Engineer: The target is a DUF4259 domain-containing protein from Bacillales: MGTWGTDLWEDDFSCDVQEDWNHFMDEGMAPEKATQLILNEWLVELDDYDDDEERQPYEALLYIAVAALQLENEALQNTVKNKAIQLIDAGGDLPLWEDGDPADYEKRKKVLADFRSQLEKAKAN

The starting nanobody is: EVQLVESGGGLVQPGGSLRLSCAASGFTFSPVFNIGWVRRAPGKGEELVAYLRYLIGLTDYADSVKGRFTISADISKNTAYLQMNSLRVEDTAVYYCAKRRPGSGYYFDHWGQGTLVTVSS

The two are predicted to dock like this:
Amino acid sequence: MGTWGTDLWEDDFSCDVQEDWNHFMDEGMAPEKATQLILNEWLVELDDYDDDEERQPYEALLYIAVAALQLENEALQNTVKNKAIQLIDAGGDLPLWEDGDPADYEKRKKVLADFRSQLEKAKAN
Amino acid sequence: EVQLVESGGGLVQPGGSLRLSCAASGFTFSPVFNIGWVRRAPGKGEELVAYLRYLIGLTDYADSVKGRFTISADISKNTAYLQMNSLRVEDTAVYYCAKRRPGSGYYFDHWGQGTLVTVSS
């Protein structure tokens, strides 16, 4: 995974999701429809990973990114919120950080904890 | 085995057209993957001439080919294409198809072996 920092939008996977989302928003698509399209197509891509250990951190990244985008657009859905929290509680994308700088791992862990807290407090439909 | 195989290269006169194909085997193109065409002219480095984000239909082109080249893909045929119109001598190069999986950490993670395009009188 290509990264240039530890914040939510500082990796190439999350930025690709955001680019798709921003394109759909620029076309006037409803956030719920954009969510459906992104999840439907991105989850198919994740099924091409060879095993669950490789797949699960990217599934977490996907739901974290979608949850953040929904939250920014005041359109957080309970299903997305709950799935993102569940995936963070299961370790999130931290396995992708294990072979790098330990300081970055700890920073990412805090980023995930802070985002989880933000999601818990947020209203969802 | 995962492979990208280019075809459609050849000798063409200036002002002519060619359509390059890039067929995937051993895997299927995903709607969220990115595909590009890269060329290498003799004695020169790589130039990304066309790029496609399939899901959103976003395309990007090098200034040198903009308006003359068109990238596309047909997922049902597991194939990407480069339509090259108004060809010039400076378009002579080996053309490679390449794809990128989101989050791979590389610009492109799979490359074809290339197809030669020669533009000359």

How does it sit?

Analyst: Plausible as they may be, all structures and binding effects here are predicted, not measured. Numbering is sequential along each chain. The binder lies against acidic helices, with CDR1 on target E41, W42 and E45. In CDR2, R53 pairs with target D16, E19 and D20, while L55 and I56 cover target F24. In CDR3, R100 and R101 pair with target D16 and E45.

Engineer: Does R100D with G105N loosen the binder's hold?

Analyst: Yes, the predicted hold is reduced. Binder R100 has a salt bridge to target D16, and the G105 backbone hydrogen-bonds to target D12. The mutant cannot be placed reliably, so repulsion between the new aspartate and D16 is only an inference. The starting design remains the template.

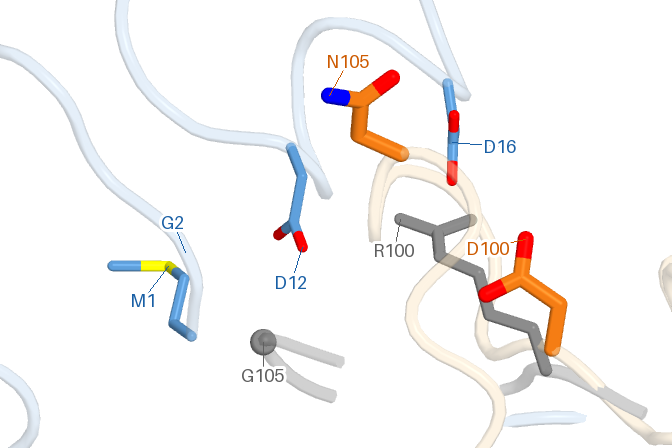
R100D and G105N overlaid on the earlier pose near target D12 and D16, with old side chains gray, new ones orange and target residues blue. Dashes in these pictures mark polar contacts in a single prediction; some don't hold up in repeat predictions, and the text doesn't count them.

Engineer: Assume F29S and R53K are introduced. Does binding drop?

Analyst: No, it's predicted to rise, and this becomes the template. Where F29 has no stable contact, S29 rests against target V44 and E45 and makes a backbone hydrogen bond to D48. K53 keeps all three salt bridges. The binder shifts, bringing its T28 to target D48 and its F33 to target E41, while its P31 and V32 lose contacts. CDR1's new seating may explain the gain, though neither edit is isolated.

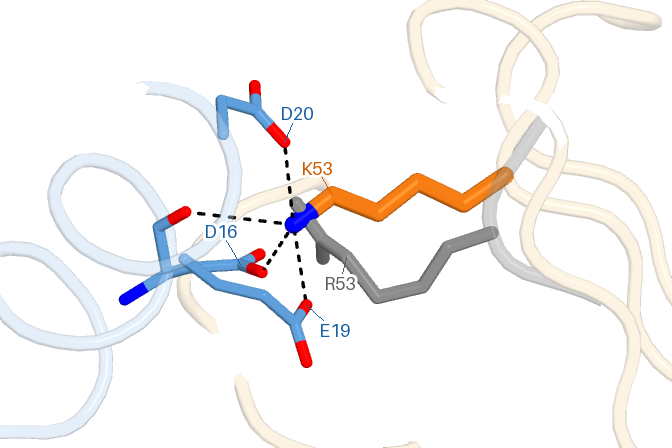
R53K beside target D16, E19 and D20.

Engineer: Does binding rise after S29L, L58K, R100Y and P102G?

Analyst: No, predicted binding falls steeply. K58 gains a salt bridge to target E19, but L29 lets go of target V44, E45 and D48, Y100 loses the bridge to target D16, and glycine removes proline's packing against target W42 and E45. The pose shifts, and those losses probably outweigh the gain.

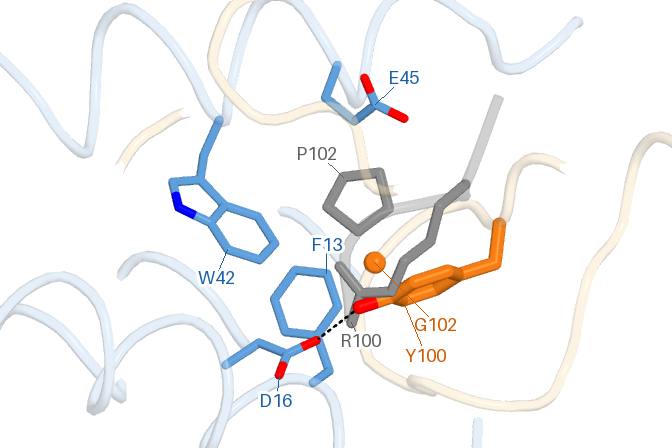
P102G and R100Y with target F13, D16, W42 and E45.

Engineer: What do I56L and L58I do to affinity?

Analyst: They greatly reduce predicted affinity, leaving no dependable pose. The template's I56 nestles among target E19, D20, H23 and F24, whereas its L58 only grazes E19. Isoleucine's branching may matter at 56, but the edits come together.

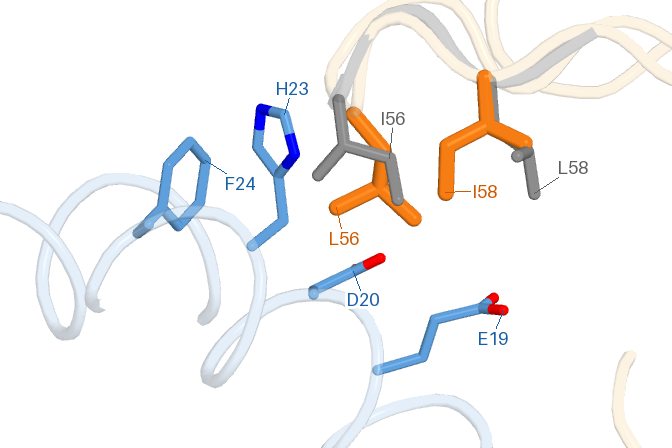
I56L and L58I overlaid on the earlier pose beside target E19, D20, H23 and F24.

Engineer: Do T28K, S30N, P102L and S104R improve or spoil binding?

Analyst: They're predicted to improve it, and all four enter the template. L102 keeps proline's contacts with target W42 and E45, reaches E41 and adds a backbone hydrogen bond to E45, perhaps because leucine has the amide hydrogen proline lacks. R104 hydrogen-bonds to target Y58, where serine only brushes target D12. K28 trades a side-chain bond to target D48 for packing against D47, and N30 makes no lasting contact.

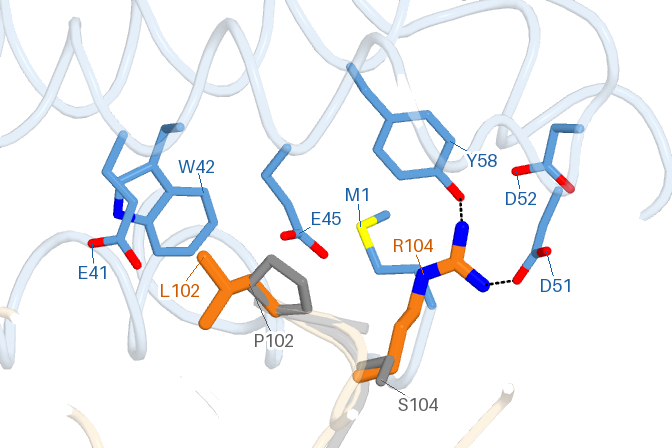
P102L and S104R with target E41, W42, E45 and Y58.

Engineer: Does a mutant with L55M, R100K, R101Y and G103H retain, exceed or fall short of the template's binding?

Analyst: It falls far short in the prediction. M55 keeps leucine's contacts, Y101 moves from target Y49 to E45 and D48, and H103 adds a hydrogen bond to target E19. But K100 loses target D16, possibly through shorter reach, and binder L102 loses its backbone bond to target E45.

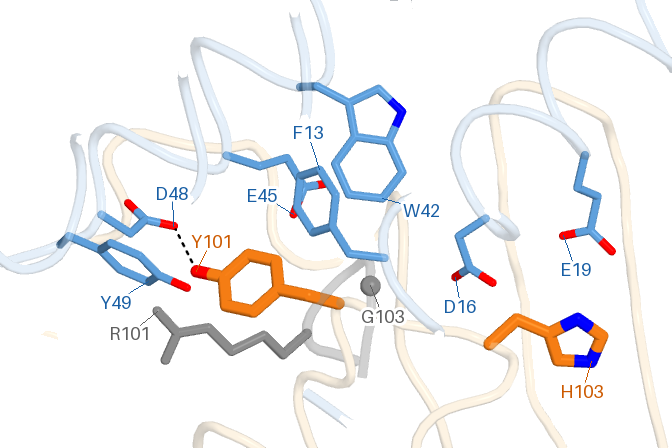
R101Y and G103H with target D16, E19, E45, D48 and Y49.

Engineer: Do F33R and G105R weaken the hold?

Analyst: No, the modelled hold becomes firmer, and both are carried forward. R33 lies against target E41 as phenylalanine does, and adds a salt bridge. R105 only skims target D12 and E19, while binder K53 gains a bridge to target D16. Extra positive charge plausibly suits this acidic surface.

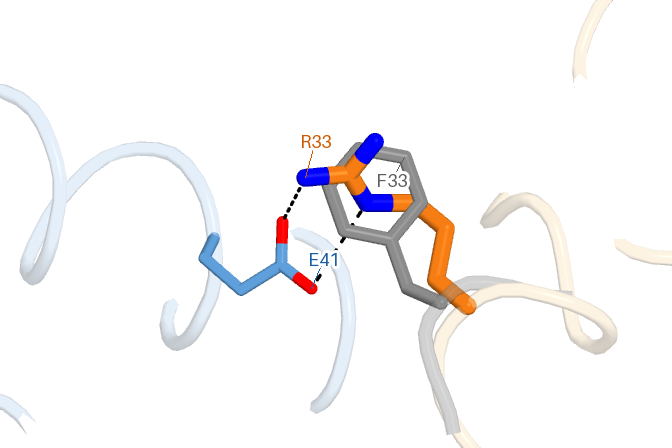
F33R beside target E41.

Engineer: Suppose S29P, R101D, R104G and D109T go in. Is a drop expected?

Analyst: Yes, binding is predicted to drop. P29 still touches the target but gives up serine's hydrogen bonds to target D48, and neighbouring binder K28 disengages. D101 loses arginine's salt bridge to target E54. Binder 104 is marginal and 109 has no steady contact either way, so I suspect the first two edits.

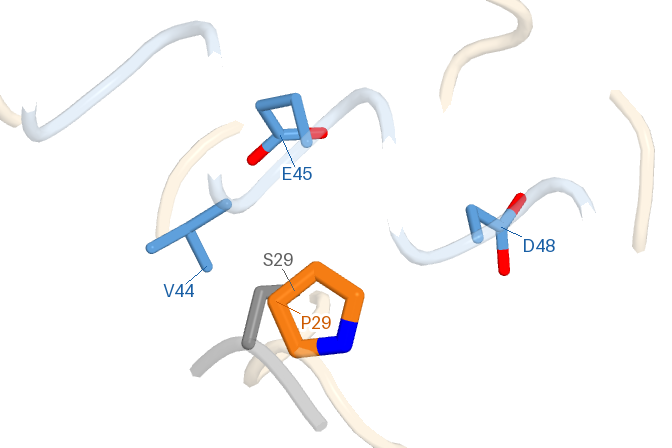
S29P beside target V44, E45 and D48.

Engineer: Does binding go up with S29D, L58F, L102D and R104I?

Analyst: No, computed binding falls sharply, and no trustworthy pose emerges. In the template, S29 bonds to target D48 and L102 lies against target W42 and E45. Aspartates there would face acids and probably be repelled. The other edits replace peripheral residues.

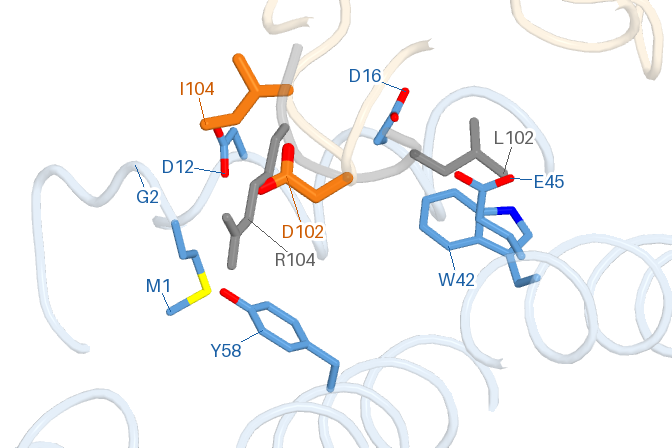
L102D and R104I overlaid on the earlier pose near target D16, W42, E45 and Y58.

Engineer: What happens to affinity with K53R, Y54Q, L55I and R101D?

Analyst: It's predicted to be much lower. R53 bridges only to target D20, where lysine also reaches D16 and E19. D101 loses target Y49 and E54, and binder L102 slips off target W42. I55 still meets target F24 and E41, and binder 54 stays unengaged. Arginine reaches all three acids in the starting design, so its fit seems to depend on its surroundings.

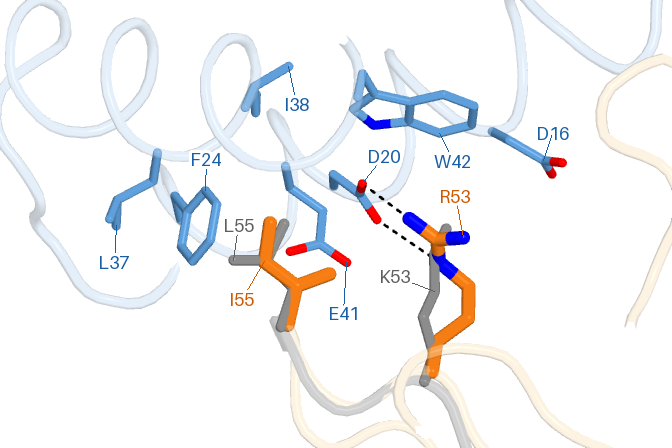
K53R and L55I with target D16, D20, F24 and E41.

Engineer: Do F27H, K53L, I56L and R100K help binding or harm it?

Analyst: They're expected to harm it badly, and the mutant's placement is uncertain. Leucine cannot replace K53's salt bridges to target D16, E19 and D20, a likely cost. Binder F27's contact with target D48 is also at stake, and I56L and R100K each appear in another much poorer mutant.

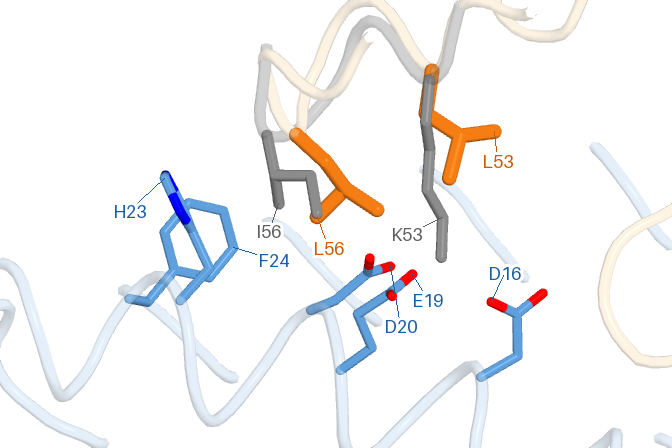
K53L and I56L overlaid on the earlier pose near target D16, E19, D20, H23 and F24.

Engineer: Does L55K with L102M match, beat or trail the template?

Analyst: Its predicted binding trails far behind. K55 still touches target F24 and E41, and M102 still covers target W42, with its backbone bond moving from target E45 to Y49. However, binder R33 loses target E41 entirely. Lysine may compete for that acid or sit poorly beside F24's ring.

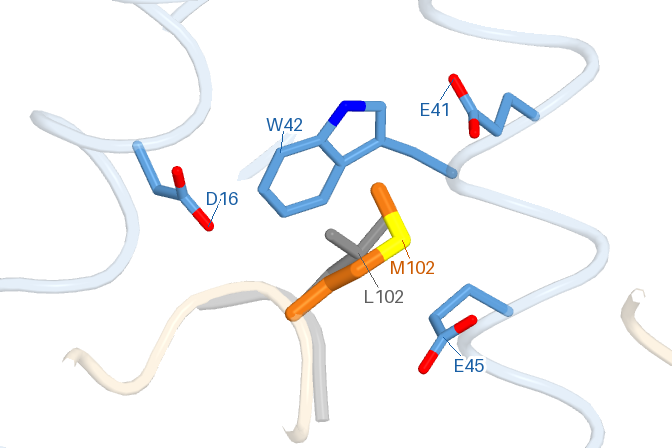
L102M with target D16, E41, W42 and E45.

Engineer: Do N34Y and L58Y reduce the hold?

Analyst: Yes, the computed hold is reduced. Y34 packs against and hydrogen-bonds to target E41, which asparagine hardly reaches, while the binder's new Y58 finds no steady partner. Binder L102 loses its backbone bond to target E45, perhaps because the bulkier residue at 34 disturbs CDR3.

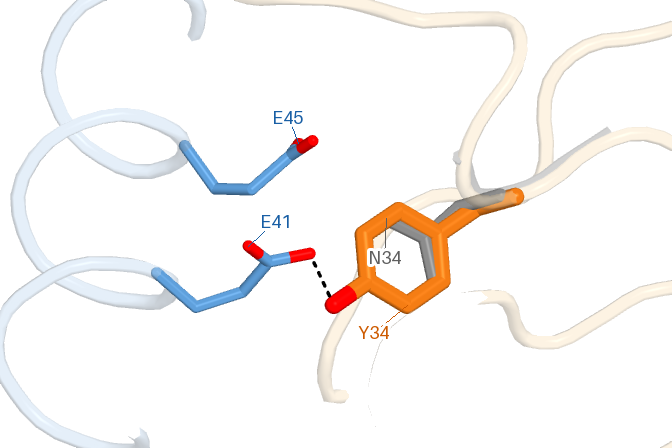
N34Y beside target E41 and E45.

Engineer: Assume L55Y and D109N. Is binding predicted to drop?

Analyst: Yes, it's predicted to drop. Y55 keeps leucine's partners, reaches target L37 and hydrogen-bonds to target D20 and W42, while N109 stays unengaged. Binder K53 loses its bridge to target E19, but otherwise the contacts don't explain the decline.

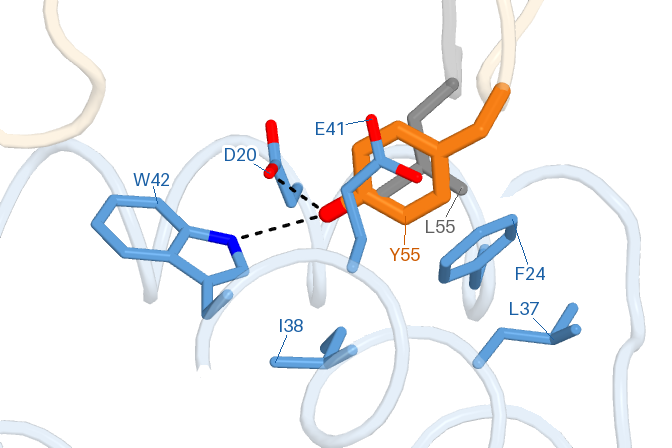
L55Y with target D20, F24, L37, E41 and W42.

Engineer: Does binding rise after F27Y and R100Y?

Analyst: No, predicted binding stays about flat, and the template is kept. Y27 touches target D48 more lightly than phenylalanine. Binder positions 100 and 53 lose their bridges to target D16, but binder R105 forms one, which may compensate.

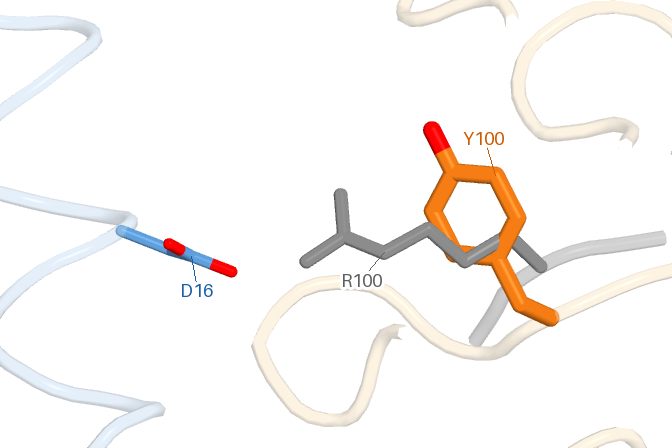
R100Y beside target D16.

Engineer: Which design comes out best?

Analyst: The one carrying T28K, F29S, S30N, F33R, R53K, P102L, S104R and G105R: EVQLVESGGGLVQPGGSLRLSCAASGFKSNPVRNIGWVRRAPGKGEELVAYLKYLIGLTDYADSVKGRFTISADISKNTAYLQMNSLRVEDTAVYYCAKRRLGRRYYFDHWGQGTLVTVSS

It's predicted to bind far better than the start, with moderate confidence in the interface.

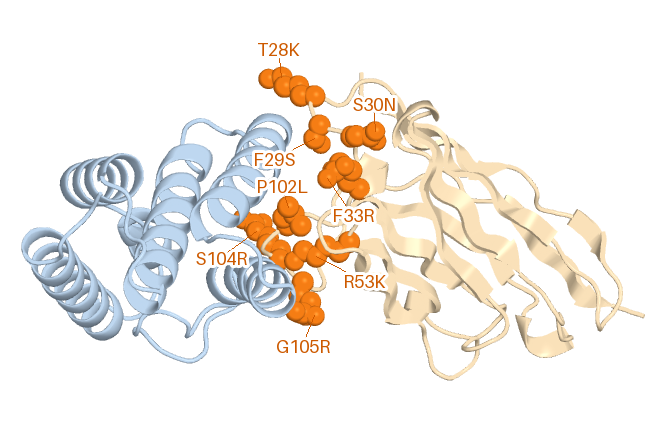
The final complex, with the target pale blue, the binder pale orange and side chains that differ from the start as orange spheres.

Engineer: So what does this target want from a binder?

Analyst: The predictions favor positive side chains facing its acids: binder K53 at target D16, E19 and D20, R33 at target E41, K99 at target E45, R101 at target E54, and an arginine, from 100 or perhaps 105, at target D16. They also favor aliphatic packing, with binder L55 and I56 on target F24 and binder L102 on target W42. Hydrogen bonds complete the interface, from a small, polar S29 to target D48 and from the backbone of binder 102 and 103 to target E45, F13 and D16.

They disfavor acids at binder 29, 100, 101 and 102, and replacements for L55 or I56, even similar ones, although all that evidence comes from combined edits. A new contact seems worth little if it costs the established salt bridges and backbone bonds.